# Mutating an antibody Fv against a recombinase family protein

The target was a recombinase family protein from Eubacteriales, possibly a single domain of it. Its site combined strands, neighbouring helices and loops, presenting backbone groups alongside hydrophobic and charged side chains.

Target sequence: MEQRRGAWIYCAIDAPDDTHDTLKEQFKQLIDYADQMELEVVGSSSDVGAKPLWERNGFRQFVNQVQKGSVKVLLIMNRNCLSRSSMQLARVQILQESHGVRVYSPMEGEIGFSH

Starting Fv: VH: QVQLVQSGAEVKKPGSSVKVSCKASGGSLYNDIVSWVRQAPGQGLEWMGWIIQFYGFTNYAQKFQGRVIITADESSNTAYMELNSLKSEDTAVYYCAKTNSNDDGGSFFPLANAFGIWGQGTMVTVSS VL: DIVLTQTPLSLPVSLGDQASISCRSSQSRGPEYVMVRLHWYLQKPGQSPKLLIYKASNRFSGVPDRFSGSGSGTDFTLKISRVEAEDLGVYFCSQVRTTPPSTFGAGTKLELK

Predicted starting complex, target first:
């Protein structure tokens, strides 16, 4: 417990807007999860709609923080917050490997994208 | 440039409550992190809590859990701090402060950042 | 919980002196992580605190270059190369966190001898 890893909370829904406060509920659950995992939350970003990951402003903010070296953990509600596209998930795997980033979900545990 | 203007000084009796307002001009608080900090006379700064209005989420220092309520109202661009069950040791200047906004817009909340913009402070005196 | 220990608590100076203020974090040392969360503020008499240095070493907009911040691990220093009258007041270090909550050092009063 001497040091907490830096974590980023990423909230996302496929819907074009958040009429049911789903992003707020995701953030609440993920910040509680970060505390249980003894992570230090560096920041958070959110996206709505089903754009490809690298076109999403909130996801790009996460990538920028990884590239600055301050973030080693991504917290998401489940893998559907990212993408169902195998090509997009392969790009996430490359990000993980090149920067040592690990992805966790309170529903799924540690999430892997490789084979 | 964003400015934070707080409500005026208040004199309160022990056991009562106070609600201090913090109105922003020159930018919206909705996508910002707003913190509340107090300073008793002749003492240092004491962090009380923060709010992220976009997420409807508050976090409070353990010392103030159960007595402090931090809220915000998007339509008036105003954050609020309510402190209940006032005691004489709650006599202090109460400040609101915010992180610097990202000019790029969007839902981006850098939680490690410094407080670049402060309100003028609100003196709350608790005396019988 | 994080404790920030500032030394000295009072620093009497003459104008033109060099000044140095220390802040030690009880947070464990090591990674750059503590540095990105450590900030310095100046509170002049009768005024709100103002940000001077963010992330240990970066001067905030409008802060004169006579102010510098440095540090590693858990030990951080604010230096003023030549004290001017407008620099008098109380200096606070701060470490920002989400859990446990953010904290401030007790302050260092920079005052004339």
């Amino acid at each position: 417990m001497e040091q907490r890893r830096g974590a980023w909370i990423y909230c996302a829904i496929d819907a074009p807007d958040d009429t049911h406060d789903t992003l707020k509920e995701q953030f609440k659950q993920l910040i509680d999860y970060a505390d249980q995992m003894e992570l230090e939350v560096v920041g958070s970003s959110s996206d709505v709609g089903a754009k490809p990951l690298w076109e999403r402003n909130g996801f790009r903010q996460f990538v920028n923080q990884v590239q600055k070296g301050s973030v080693k953990v991504l917290l998401i509600m489940n893998r559907n917050c990212l993408s169902r596209s195998s090509m997009q998930l392969a790009r996430v795997q490359i990000l993980q490997e090149s920067h040592g980033v690990r992805v966790y979900s309170p529903m799924e545990g540690e999430i892997g994208f490789s084979h | 440039q964003v400015q934070l203007v707080q409500s005026g000084a208040e004199v309160k009796k022990p056991g009562s409550s106070v609600k201090v307002s913090c109105k922003a001009s020159g930018g919206s608080l909705y996508n910002d992190i707003v913190s509340w900090v107090r300073q008793a006379p002749g003492q240092g700064l004491e962090w009380m809590g923060w709010i992220i209005q976009f997420y409807g989420f508050t976090n409070y220092a353990q010392k103030f859990q159960g007595r402090v309520i931090i809220t915000a109202d998007e339509s008036s661009n105003t954050a609020y701090m309510e402190l209940n069950s006032l005691k004489s040791e709650d006599t202090a200047v109460y400040y609101c402060a915010k992180t610097n906004s990202n000019d790029d817009g969007g839902s981006f909340f850098p939680l490690a950042n410094a407080f670049g913009i402060w309100g003028q402070g609100t003196m709350v005196t608790v005396s019988s | 919980d994080i404790v920030l220990t500032q030394t000295p608590l009072s620093l009497p100076v003459s104008l033109g002196d060099q000044a140095s203020i220390s802040c030690r974090s009880s947070q464990s040392r090591g990674p750059e992580y503590v540095m990105v969360r450590l900030h310095w503020y100046l509170q002049k008499p009768g005024q709100s605190p103002k940000l001077l240095i963010y992330k240990a070493s970066n001067r905030f907009s409008g802060v004169p270059d006579r102010f510098s911040g440095s540090g590693s691990g858990t030990d951080f220093t604010l230096k003023i190369s030549r004290v001017e009258a407008e620099d008098l007041g109380v200096y606070f270090c701060s470490q920002v966190r989400t859990t446990p909550p953010s904290t401030f050092g007790a302050g260092t009063k920079l005052e004339l001898k």

HC and LC mark the binder's heavy and light chains, and residues without a prefix belong to the target. Numbering is sequential along each chain. All structures and outcomes were computed, and none was measured. Each trial mutated the baseline, meaning the best design so far, and only predicted improvements were carried forward.

## Trial 1: HC F54L, HC F109Y and HC P110R

Honestly, this mutant looked like a large step backward in predicted binding. In the baseline, HC F54 rested against S46, HC F109 paired its backbone with that of S44, and HC P110 grazed V42 and G43. The variant could not be placed reliably. Losing proline may have loosened CDR-H3, but no mutation was isolated.

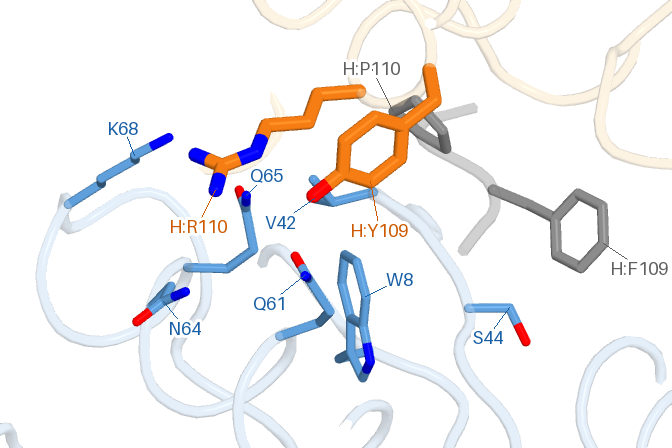
HC F109Y and HC P110R are overlaid on the earlier pose, with old side chains gray, new ones orange and target residues, including V42, S44 and Q61, blue. Only one of the repeated predictions is pictured each time, with dashes for its possible hydrogen bonds; only those that persist from model to model count as bonds in the text.

## Trial 2: HC Y55F, LC S28G and LC R29T

These mutations probably impaired binding, according to the prediction. HC Y55 had hydrogen-bonded to S44 and S46. Phenylalanine, lacking the hydroxyl, lay against C11, F27 and S46 but made neither bond. Both LC positions only brushed the target before and after, so the missing bonds seemed the likeliest cause.

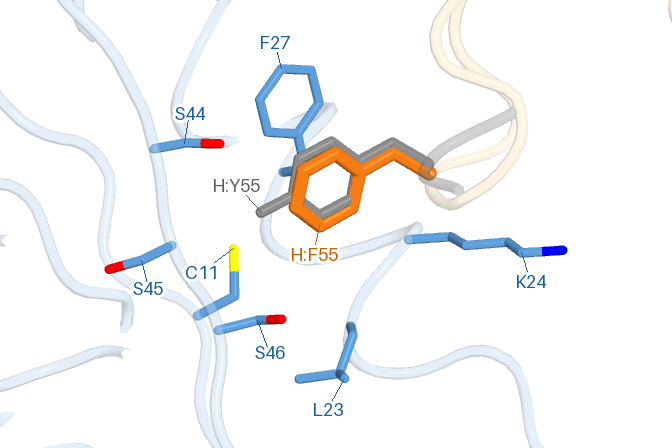
HC Y55F is shown with target C11, F27, S44 and S46.

## Trial 3: HC L111F

What was modeled here was HC L111F, and it appeared to enhance binding. Leucine in this CDR-H3 position had contacted V41 and G43. Phenylalanine kept those contacts and the backbone bond to V42, while also packing against F27, V42 and S44. The larger ring presumably filled the space between strand and helix better. LC T98 also gained a hydrogen bond to the V41 backbone. This became the baseline.

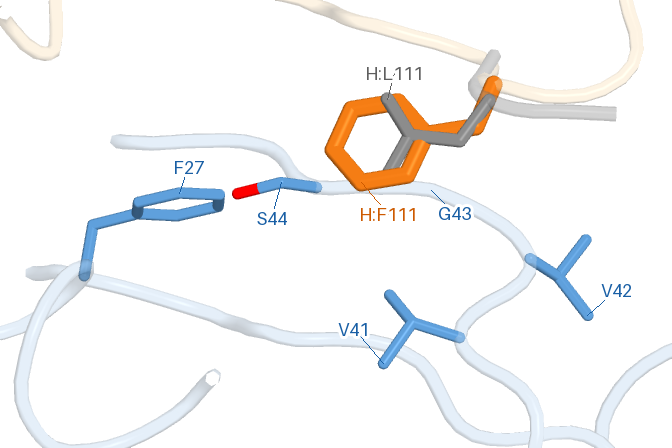
HC L111F is shown with target F27 and V41 through S44.

## Trial 4: HC Y55S, HC S107T and HC F111I

Versus the baseline, this variant was predicted to bind far worse. It removed two rings that leaned on F27 and added a branched side chain where HC S107 paired with the S46 backbone. No dependable pose emerged, so lost aromatic packing remained only a plausible explanation.

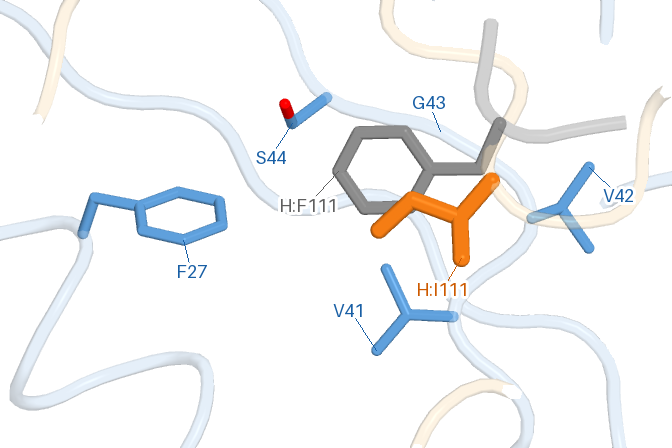
HC F111I is shown with target F27 and V41 through S44.

## Trial 5: HC Y55L, LC R29T and LC R37N

The bottom line on these mutations was much poorer predicted binding. HC Y55 had bonded to S44 and S46, LC R29 to the R4 backbone, and LC R37 had formed a salt bridge with E40. Leucine offered no hydroxyl and asparagine no charge, but the new pose was too uncertain to apportion blame.

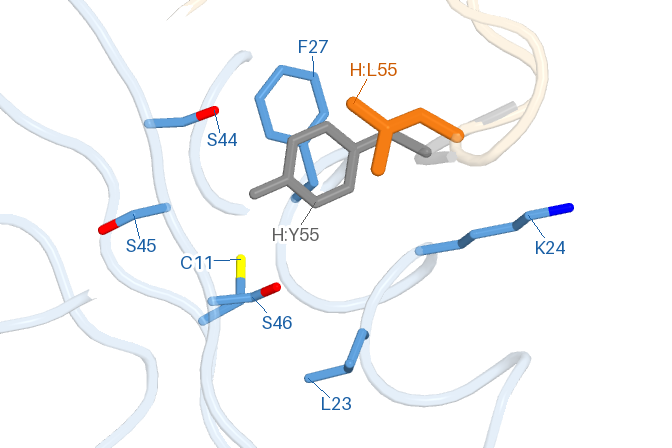
HC Y55L is shown with target F27, S44 and S46.

## Trial 6: HC F111Y

As for HC F111Y, predicted binding suffered. Tyrosine retained the contacts of phenylalanine and even added a hydrogen bond to S44, so the contacts alone did not explain the loss. Perhaps stripping water from a hydroxyl beside F27 and V41 cost more than the bond repaid.

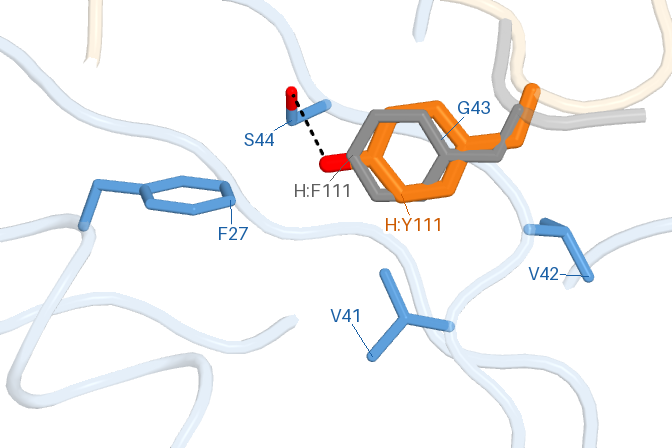
HC F111Y is shown with target F27, V41 and S44.

## Trial 7: LC R29N

The LC R29N mutant looked like a wash in the prediction. This CDR-L1 arginine had lain against Q3 and R4 and bonded to the R4 backbone. Asparagine merely skimmed Q3, and LC Y33 lost its packing with E40. These loop contacts apparently contributed little, and the baseline kept arginine.

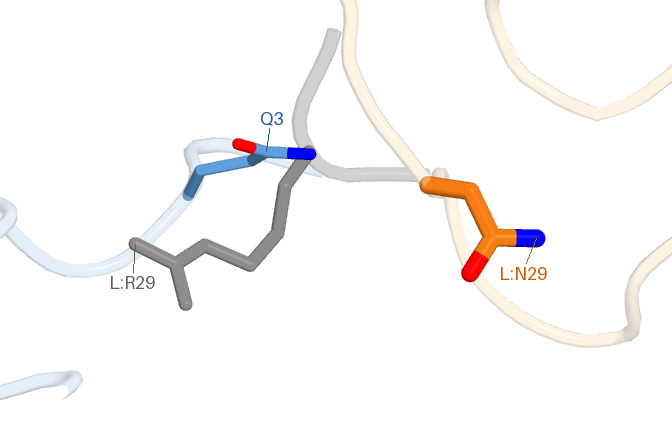
LC R29N is shown near target Q3, with the old binder overlaid on the new pose.

## Trial 8: HC F57Y, HC S107G and LC T98S

Together these mutations probably improved binding, as modeled. HC Y57 still covered F27 and I31, and HC G107 kept the backbone bond to S46. LC S98 retained hydrogen bonds to E40 and V41 but gave up threonine's packing against V41, while LC R29 gained a backbone hydrogen bond to Q3. Such small changes did not clearly explain the gain. All three mutations entered the baseline.

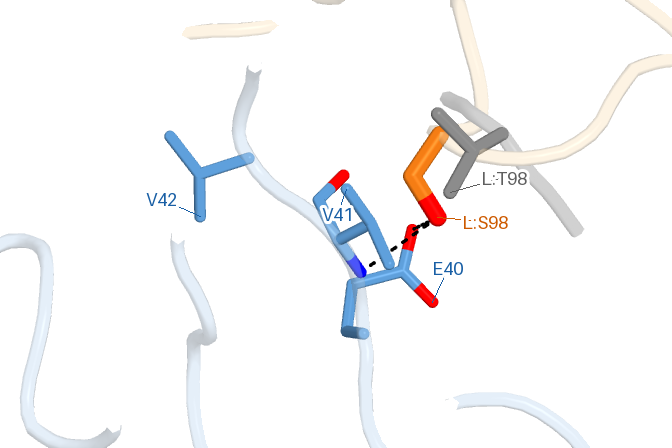
LC T98S is shown with target E40, V41 and V42.

## Trial 9: HC Y55K, LC R29L and LC R97S

When modeled, this combination appeared to impair binding severely. LC R29 had by now formed a salt bridge with E40, which LC R97 only grazed, and both charges were removed. Lysine replaced the HC Y55 ring with a flexible, charged chain, probably a poor partner for F27. Without a trustworthy pose, these effects remained conjecture.

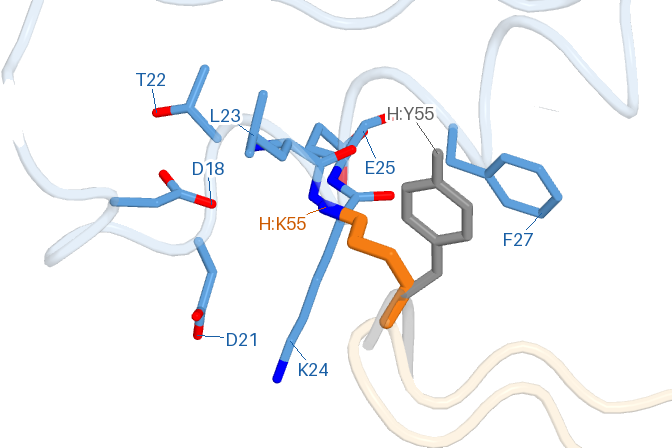
HC Y55K is overlaid on the earlier pose, near target L23, K24 and F27.

## Trial 10: HC F108I

Versus the baseline, HC F108I was predicted to bind about equally well. Phenylalanine had touched W8 and Q61, whereas isoleucine touched N57 and Q61. One contact seemingly compensated for the other, suggesting that a ring was not essential here. The mutation was not kept.

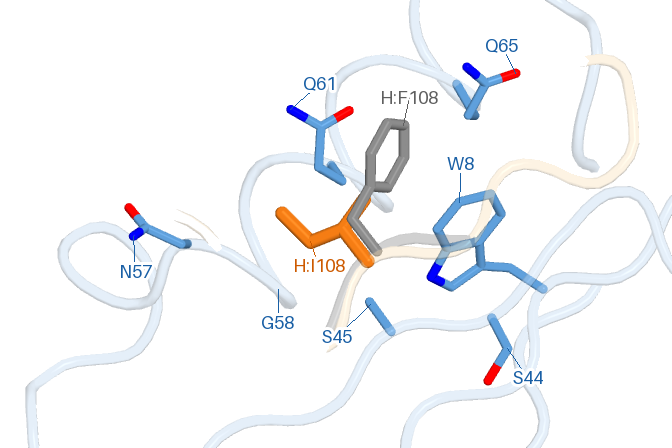
HC F108I is shown with target W8, N57 and Q61.

## Trial 11: HC F54Y

The bottom line on HC F54Y was essentially unchanged predicted binding. Either ring sat against L23 and S46, and the hydroxyl found no hydrogen-bond partner on the target. LC R97 gained a salt bridge with E40 without evident benefit. The baseline stayed as it was.

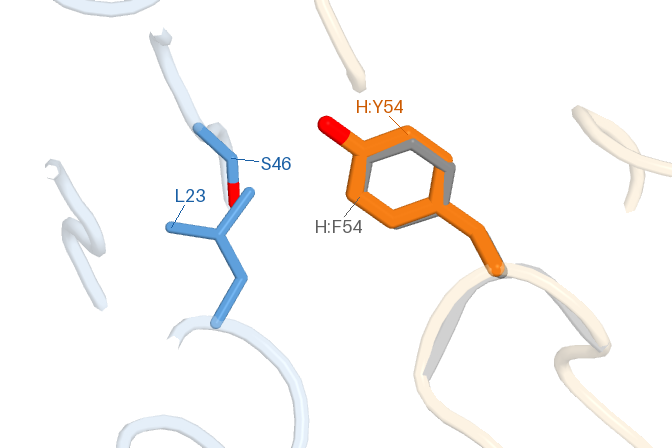
HC F54Y is shown with target L23 and S46.

## Trial 12: HC Y57L

With HC Y57L, predicted binding suffered greatly. Both phenylalanine and tyrosine at this CDR-H2 position had rested on the helical residues F27 and I31, but leucine yielded no reliable pose. Because this mutation came alone, it suggested that hydrophobicity was insufficient and that the helix called for a broad, flat ring.

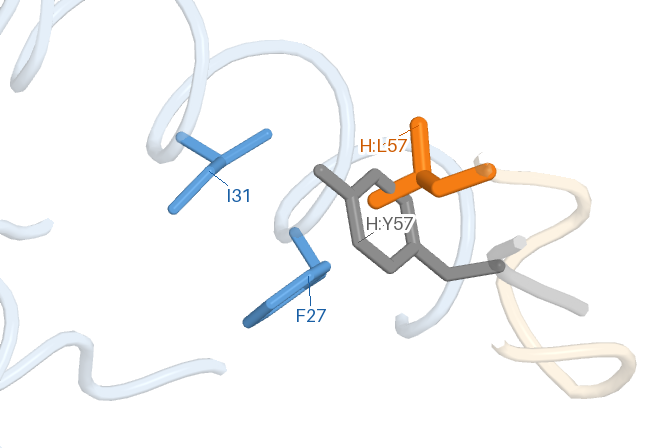
HC Y57L is shown with target F27 and I31.

## Trial 13: HC F108Y, HC A112R and LC E32Q

This mutant looked like an improvement in predicted binding. HC A112 had scarcely reached V42, whereas arginine packed against it and formed a salt bridge with E40. HC Y108 kept the contacts with W8 and Q61, LC residue 32 had no steady contact in either form, and LC Y33 lost its packing with E40. The arginine offered the most visible explanation, although it was not tested alone. All three were carried forward.

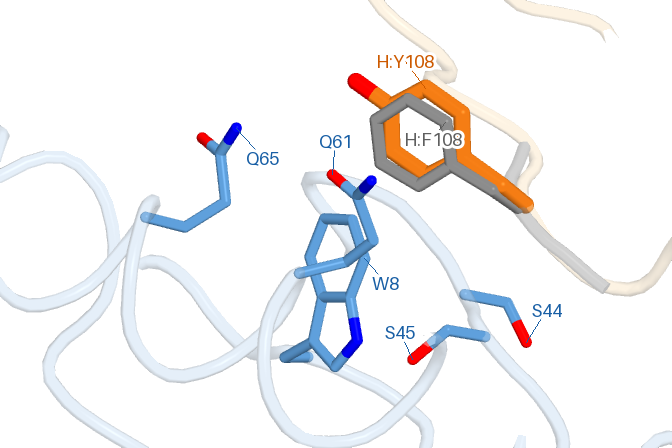
HC F108Y is shown with target W8 and Q61.

## Trial 14: HC G56Y, HC G107S and HC Y108F

By the prediction, these mutations probably impaired binding. HC Y56 packed against K24, which glycine had only brushed, and HC F54 gained a backbone hydrogen bond to K24. The two reversions preserved their contacts with S46, W8 and Q61. The contacts thus left the decline unexplained, though replacing two glycines may have strained the loops.

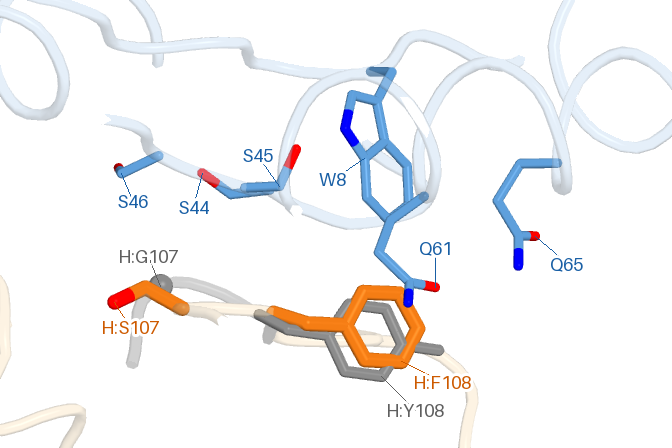
HC Y108F and HC G107S are shown with target W8, S46 and Q61.

## The final design

The best design came from trial 13 and was predicted to bind far better than the start. It carried HC F57Y, HC S107G, HC F108Y, HC L111F, HC A112R, LC E32Q and LC T98S.

Final Fv: VH: QVQLVQSGAEVKKPGSSVKVSCKASGGSLYNDIVSWVRQAPGQGLEWMGWIIQFYGYTNYAQKFQGRVIITADESSNTAYMELNSLKSEDTAVYYCAKTNSNDDGGGYFPFRNAFGIWGQGTMVTVSS VL: DIVLTQTPLSLPVSLGDQASISCRSSQSRGPQYVMVRLHWYLQKPGQSPKLLIYKASNRFSGVPDRFSGSGSGTDFTLKISRVEAEDLGVYFCSQVRSTPPSTFGAGTKLELK

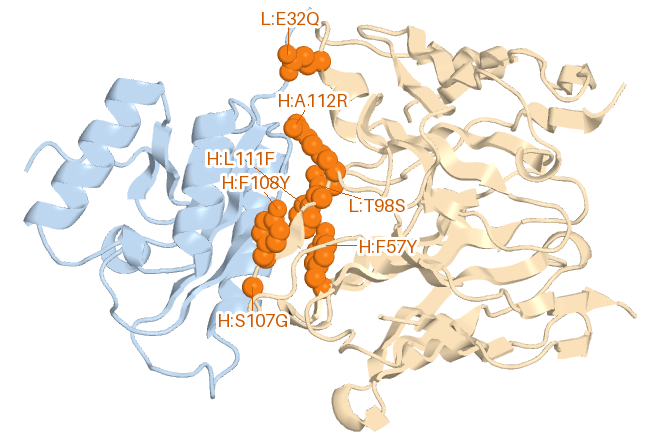
The final complex is shown with the target pale blue, the binder pale orange and side chains differing from the start as orange spheres.

## What this target wanted from a binder

The predictions favored a CDR-H3 whose backbone, at HC positions 107, 109 and 111, paired with S46, S44 and V42. Around F27 they favored aromatic rings: phenylalanine at HC 111, tyrosine or phenylalanine at HC 57, and tyrosine at HC 55, which also bonded to S44 and S46. Positive charge suited E40, supplied in the end by HC R112 and LC R37.

There was more latitude at HC 54 (phenylalanine or tyrosine), HC 108 (either of those, or isoleucine) and LC 29 (arginine or asparagine). The predictions argued against leucine at HC 57 and tyrosine at HC 111. Every variant replacing HC Y55 also fared worse, though always alongside other mutations. An added hydrogen bond or salt bridge did not by itself ensure better predicted binding.